Student: The target, an addiction module antitoxin from Cylindrospermum, offers a tryptophan on a strand beside a helical face. How does a minibinder fit there?

Target: MKLVWSPTSKRHLVAIKEYLVDRNPKTAESVILAIQSSAKALKKTPFIGRPGRVEGTRELVIQKTSFIVVYSVTERVEILAVIHSSRMWPDSFST

Starting binder: EEEEEEEEEDEEEIEILIAAIRFLSYLKRDGKKKLLKEFMEVFKSGDLEEIIKRAIELTDQLPDESYEREYYLRFIRLAERYLRRRRRREEAE

Modelled complex:
């Protein structure tokens, strides 16, 4: 099963870097690595995340962080967004 | 085939992001506050070509024995490789 990242999810990773690197660069690195590693694990266990708040999505809470990976499972795993748990959620995730 | 190439491109983009974090970390650690702010603004634009150009200019000004030079060069090499691959894909269409 393949893993792809939507343009939106990649912009979210950039935004996380920008927010954290000025405050704590080591935290920025560890957060991005944890997100990447957890997303890669979805290739083998795509249904380990909970059903998402947006229909057709699933959510994986990234341990030791405040971030949640929003993804869909079809013939592939697609990462739709990476969102801080305290932020407002959009009505839908699309490219 | 198309999905495999897309996955590889995404993985490369994330690798570059991590290298960029390390690059910016060294600017902050070394107290290069003005440069850090300048690079943060360029990164916000998302223009990888401009980011590479500015990183090369900075690296060229560093003494050969400076400890941060290796990290700057690593970021530059990864970003240039990605940019070349992206350009080839665009030309092949």
């Amino acid at each position: 099963m393949k893993l792809v990242w939507s343009p939106t999810s990649k912009r979210h990773l950039v935004a996380i870097k920008e927010y954290l690197v000025d405050r704590n660069p080591k935290t920025a690195e560890s957060v991005i690595l944890a997100i990447q590693s957890s997303a890669k694990a979805l290739k083998k266990t795509p249904f380990i995340g909970r059903p998402g708040r947006v229909e057709g999505t699933r959510e994986l809470v990234i341990q030791k962080t405040s971030f949640i990976v929003v993804y869909s499972v079809t013939e592939r795993v697609e990462i739709l967004a990476v969102i801080h748990s305290s932020r407002m959620w959009p009505d839908s995730f699309s490219t | 085939e198309e999905e495999e190439e897309e996955e590889e491109e995404d993985e490369e983009e994330i690798e570059i992001l991590i290298a960029a974090i390390r690059f910016l970390s060294y600017l902050k650690r070394d107290g290069k506050k003005k440069l850090l702010k300048e690079f943060m603004e360029v990164f916000k634009s998302g223009d990888l070509e401009e980011i590479i150009k500015r990183a090369i200019e900075l690296t060229d000004q560093l003494p050969d024995e400076s400890y941060e030079r290796e990290y700057y060069l690593r970021f530059i090499r990864l970003a240039e490789r990605y940019l070349r691959r992206r350009r080839r894909r665009e030309e092949a269409e």

Tutor: Its first helix runs from that tryptophan, W5, along the target's helices. All structures and binding effects here are computed, not measured. Replacements are in the binder, the residues they touch are the target's, and each design is compared with the parent, the best so far.

Student: Take D10→Q and L17→M. D10 hydrogen-bonds to W5's backbone and pairs with K10; L17 touches L13, V14, K17 and I32. Does this design gain or lose affinity?

Tutor: Neither, by prediction, so the parent stays. Q10 keeps the hydrogen bond without the salt bridge, and M17 keeps those contacts except V14.

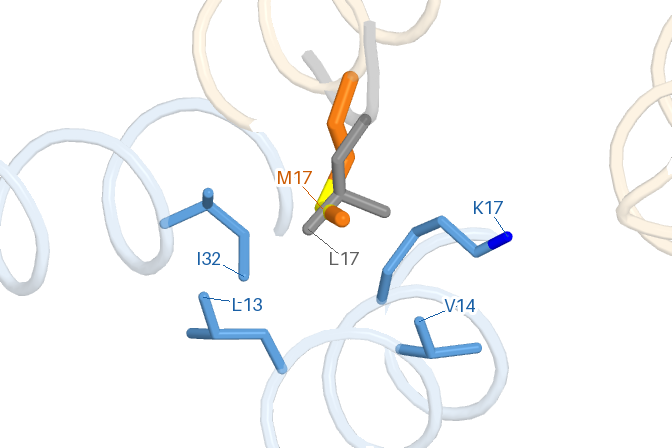
L17→M near target L13, V14, K17 and I32, with the old side chain gray, the new orange and target residues blue. Throughout, dashed lines are the polar contacts of just the one model drawn; the description keeps to bonds found in a majority of the models.

Student: E7 touches K2 and L3 and pairs with K43, L24 touches V21, and K44 touches E18. Are E7→P, L24→F and K44→R enhancing, neutral or detrimental?

Tutor: Strongly detrimental in the model, with no reliable pose. Proline may disrupt the helix, but no replacement is isolated.

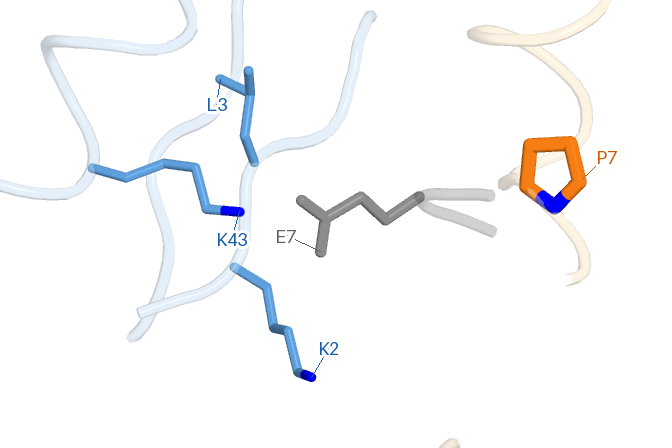
E7→P overlaid on the parent's pose, near target K2, L3 and K43.

Student: E4 grazes K2, while E6 touches V4 and pairs with R76. Which way does affinity move with E4→A and E6→Y?

Tutor: Sharply downward, as predicted, and the placement is uncertain. Removing acids near positive target residues may be costly.

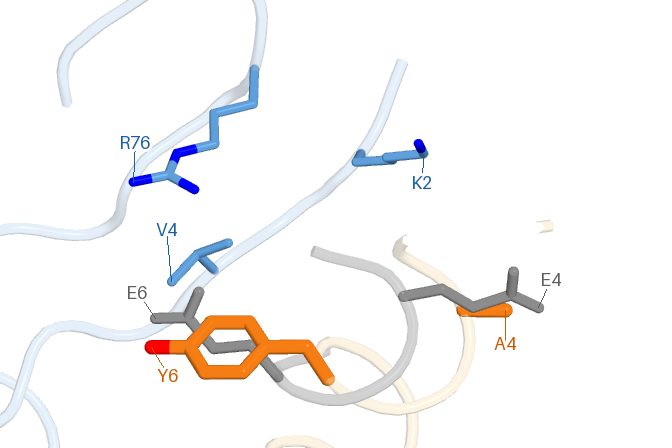
E6→Y and E4→A near target K2, V4 and R76.

Student: Do E7→D, D10→A and I18→E affect binding? E7 pairs with K43, D10 bonds to W5, and I18 lies against I32 and L33.

Tutor: They seem to: predicted binding weakens greatly, with no dependable pose. A charge against nonpolar residues is one suspect, a lost hydrogen bond another.

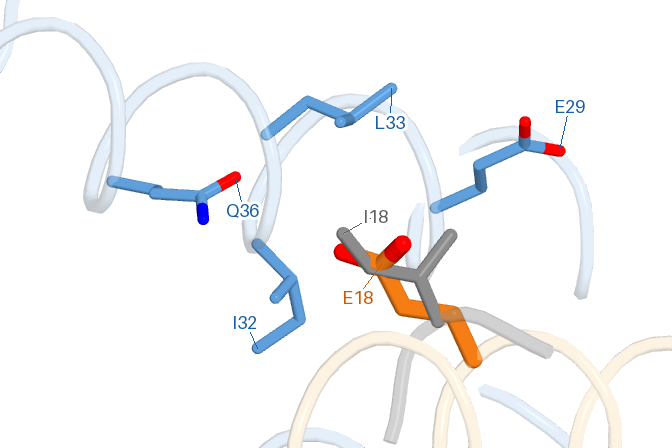
I18→E overlaid on the parent's pose, near target E29, I32, L33 and Q36.

Student: Return to D10→Q by W5 and L17→M by I32, adding A20→G, where alanine has no steady contact. Does that hurt or help?

Tutor: It helps in the model, and this becomes the parent. Q10 holds W5, M17 retains leucine's contacts, and binder F43 and K44 reach target K17 and D22. Since the pair alone was neutral, G20 seems responsible. It has no steady contact, so perhaps it lets the helices settle differently.

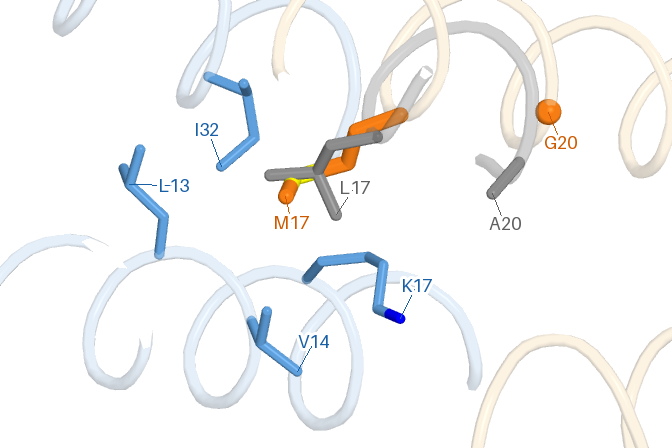
L17→M and A20→G near target L13, V14, K17 and I32.

Student: E7 touches L3 and pairs with K43; R29 has no steady partner. Do E7→Y and R29→S gain or lose affinity?

Tutor: They lose predicted affinity. Y7 touches K2 instead, and the missing salt bridge may matter.

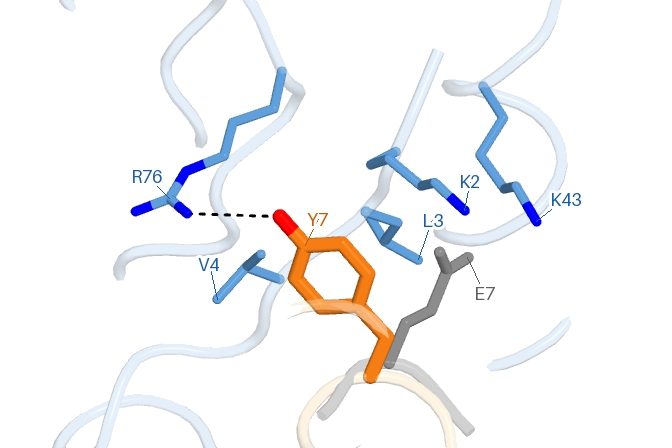
E7→Y near target K2, L3, V4, K43 and R76.

Student: S25 grazes P25 and K26. How would you classify S25→A?

Tutor: Neutral by prediction, so it isn't kept. Alanine rests against P25, apparently for little gain.

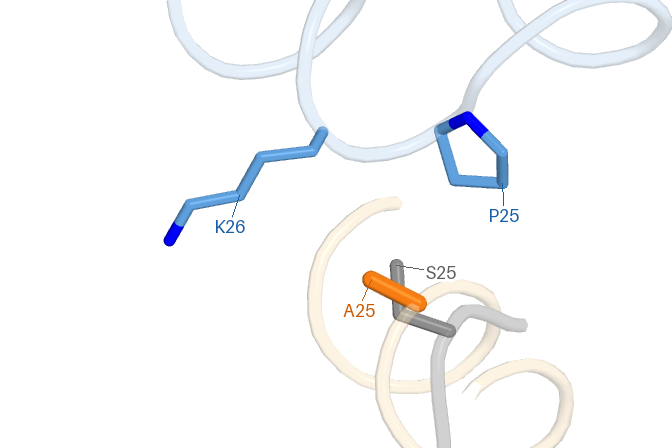
S25→A near target P25 and K26.

Student: Where does affinity go with E7→F, S25→Y and R29→Y, replacing K43's partner, the serine by P25 and the unpaired arginine?

Tutor: Far downward in the model, without a trustworthy pose. Crowding or the lost acid could explain it.

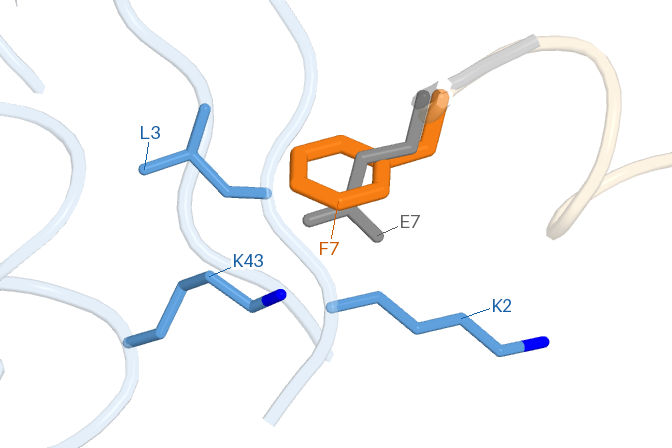
E7→F near target K2, L3 and K43.

Student: M17 touches L13, V14, K17 and I32; F43 touches K17; K44 pairs with D22. Do M17→W, F43→M and K44→R affect binding?

Tutor: Predicted binding weakens severely, and no pose is convincing. Tryptophan may be too large there, though it isn't tested alone.

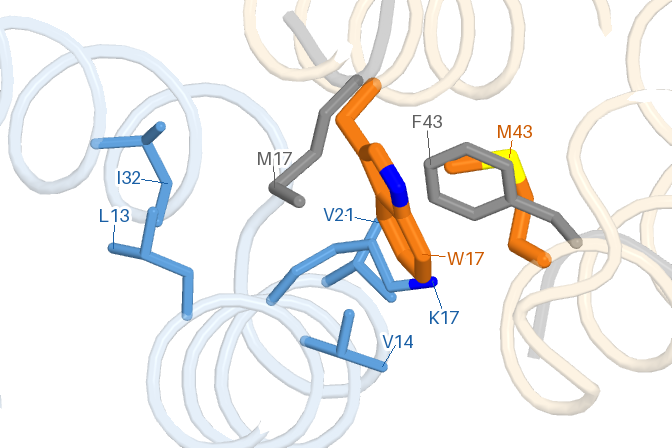
M17→W and F43→M overlaid on the parent's pose, near target L13, V14, K17, V21 and I32.

Student: I52, in the third helix, has no steady contact. Does I52→V hurt or help?

Tutor: Neither, by prediction. Valine also stays clear of the target, and the parent stands.

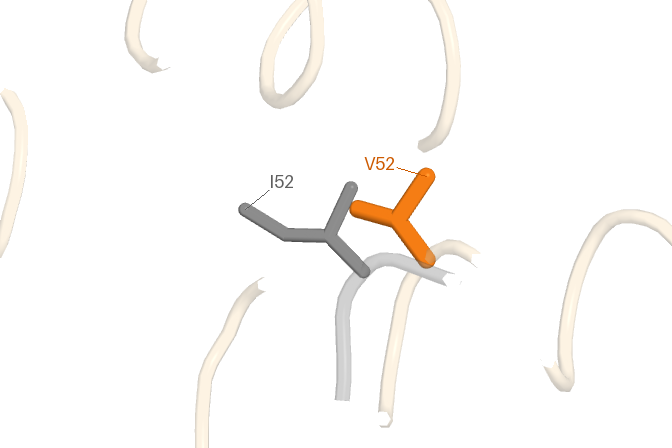
I52→V, with no target residue close enough to draw.

Student: L36 also lacks a steady contact. Is L36→Y a gain or a loss?

Tutor: Predicted affinity is about unchanged. Y36 reaches P25, but an added contact need not add strength, and it isn't kept.

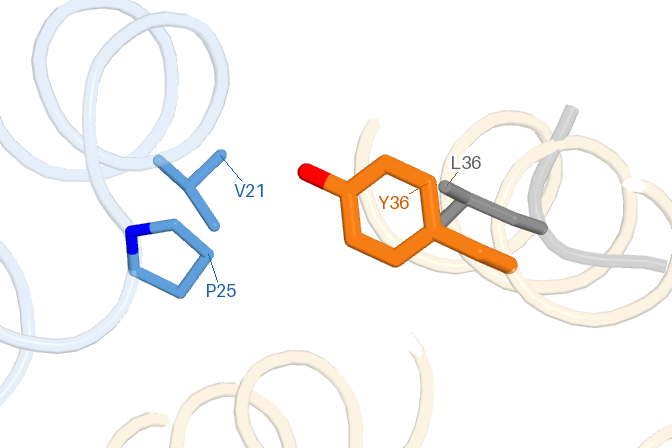
L36→Y near target V21 and P25.

Student: R29 is unpaired, while F43 touches K17 and bonds to it through the backbone. How do R29→E and F43→I rate?

Tutor: Detrimental in the model. E29 only brushes K26, I43 only brushes K17, and binder K44 loses target D22. The second helix may sit less snugly.

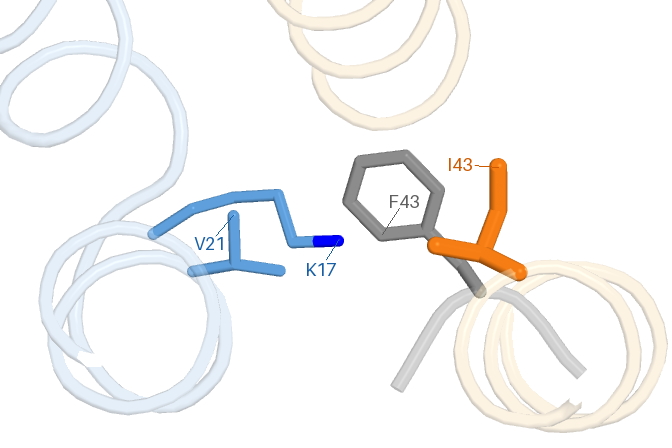
F43→I near target K17 and V21.

Student: Which way does affinity move with M17→D and F43→I? Both old residues touch K17, and M17 also touches L13, V14 and I32.

Tutor: Downward, as computed. I43 touches K17, and D17 forms a salt bridge with it but loses the nonpolar contacts, probably a poor trade.

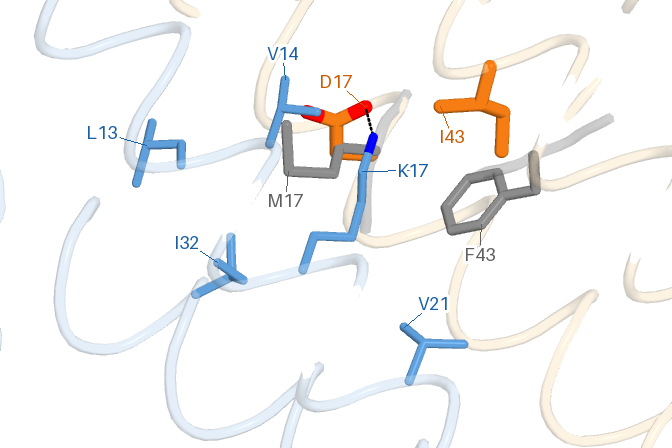
M17→D and F43→I near target L13, V14, K17, V21 and I32.

Student: Do Q10→Y, M17→Y and R29→W affect binding? They replace W5's partner, the methionine by I32 and the unpaired arginine.

Tutor: Modelled binding weakens drastically, with no settled pose. The rings may not fit, but I can't single one out.

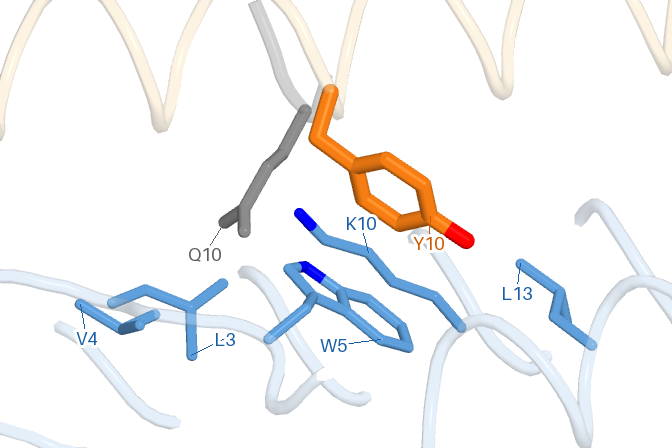
Q10→Y near target L3, V4, W5, K10 and L13.

Student: S25 grazes P25 and K26; Y72, in the fourth helix, has no steady contact. Do S25→A and Y72→E hurt or help?

Tutor: They help by prediction, giving a new parent. A25 rests on P25 but was neutral alone, which points to E72 or the combination. E72 has no steady partner, so contacts don't explain the gain.

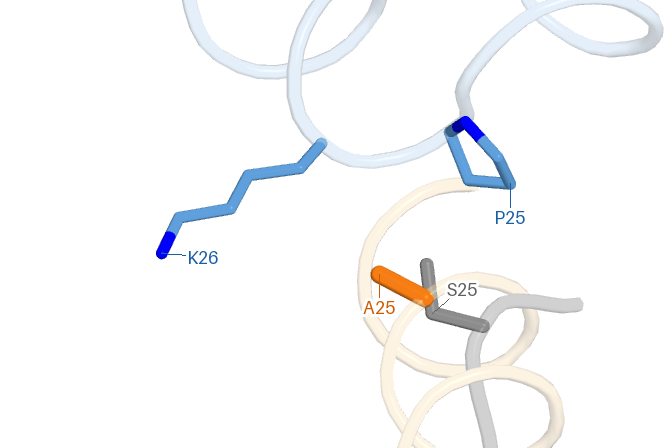
S25→A near target P25 and K26.

Student: E11 grazes Q36 and K40, E15 grazes Q36, and R22 pairs with E29. Do E11→A, E15→R and R22→T gain or lose affinity?

Tutor: They lose a great deal in the model, leaving the pose uncertain. Threonine cannot form R22's salt bridge, which may contribute.

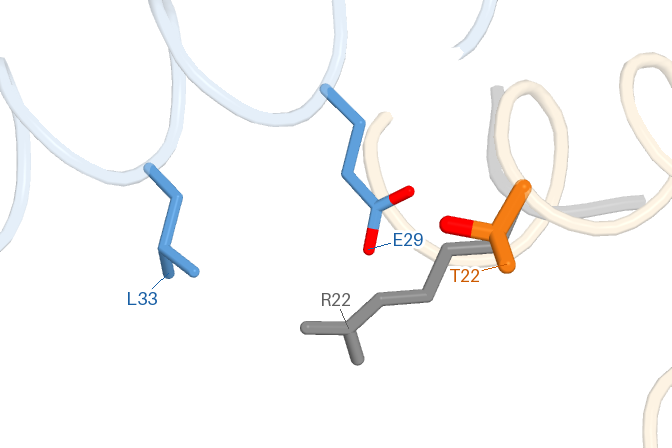
R22→T overlaid on the parent's pose, near target E29 and L33.

Student: I21 touches K17, P25, A28 and E29. Is I21→L enhancing, neutral or detrimental?

Tutor: Enhancing, as predicted, and it becomes the parent. L21 gives up P25 but adds V21 and I32, although binder M17 loses L13 and V14 and binder F43 loses K17. Leucine branches farther from the backbone and probably fits between the target's helices better.

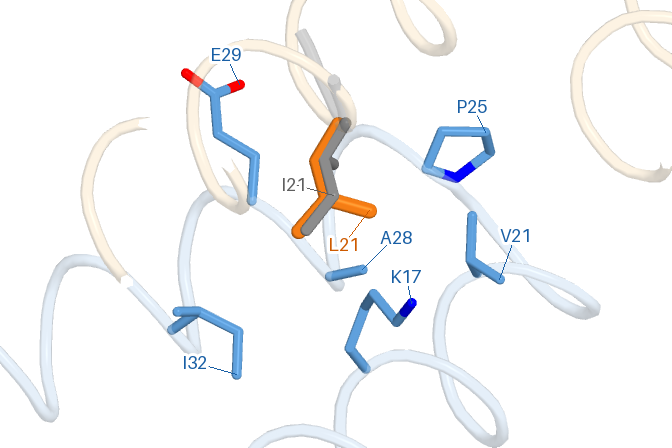
I21→L near target K17, V21, P25, A28, E29 and I32.

Student: G46 sits in a loop without steady contact. Which way does G46→S move affinity?

Tutor: Steeply downward in the model, with no reliable pose. Contacts don't explain it; the loop may need a backbone shape that glycine adopts most easily.

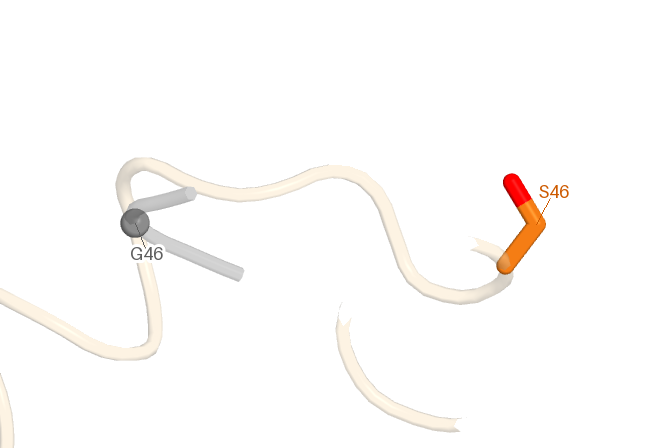
G46→S overlaid on the parent's pose, with no target residue close enough to draw.

Student: E11 grazes Q36 and K40; A19 and F43 have no steady contact now. Do E11→S, A19→L and F43→I affect binding?

Tutor: They seem to: predicted binding weakens. S11 hydrogen-bonds to K40 and, through the backbone, Q36, while I43 brushes K17. But binder L21 loses I32, which may outweigh those bonds.

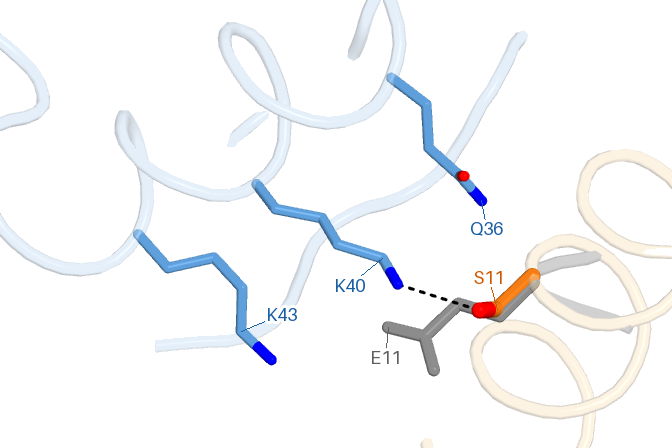
E11→S near target Q36, K40 and K43.

Student: Which design is best overall?

Tutor: The one carrying D10→Q, L17→M, A20→G, I21→L, S25→A and Y72→E. It is predicted to bind far better than the start, with a confidently modelled interface.

Best design: EEEEEEEEEQEEEIEIMIAGLRFLAYLKRDGKKKLLKEFMEVFKSGDLEEIIKRAIELTDQLPDESYEREYELRFIRLAERYLRRRRRREEAE

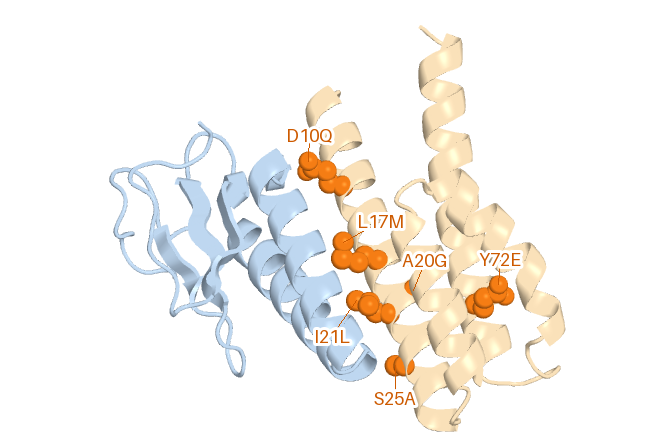
The final complex, with the target pale blue, the binder pale orange and side chains that differ from the start as orange spheres.

Student: So what does this target want from a binder?

Tutor: The predictions favor a nonpolar stripe of binder I14, M17, I18 and L21 against target W5, L13, I32 and L33, with M40 on V21. Leucine beats isoleucine at binder position 21, while position 17 accepts leucine or methionine. Position 10 suits glutamine or aspartate, which hydrogen-bond to W5's backbone. Around that core, complementary charges pair binder E3, E4, E7, R22 and K44 with target R76, K2, K43, E29 and D22, respectively. Binder G20, G46 and, alongside A25, E72 are favored without steady contact.

The predictions argue against serine at binder position 46. Less certainly, since these came in combinations, they disfavor acids in the stripe, aromatic rings at 7, 10 or 17, isoleucine at 43, and removing E7 or R22.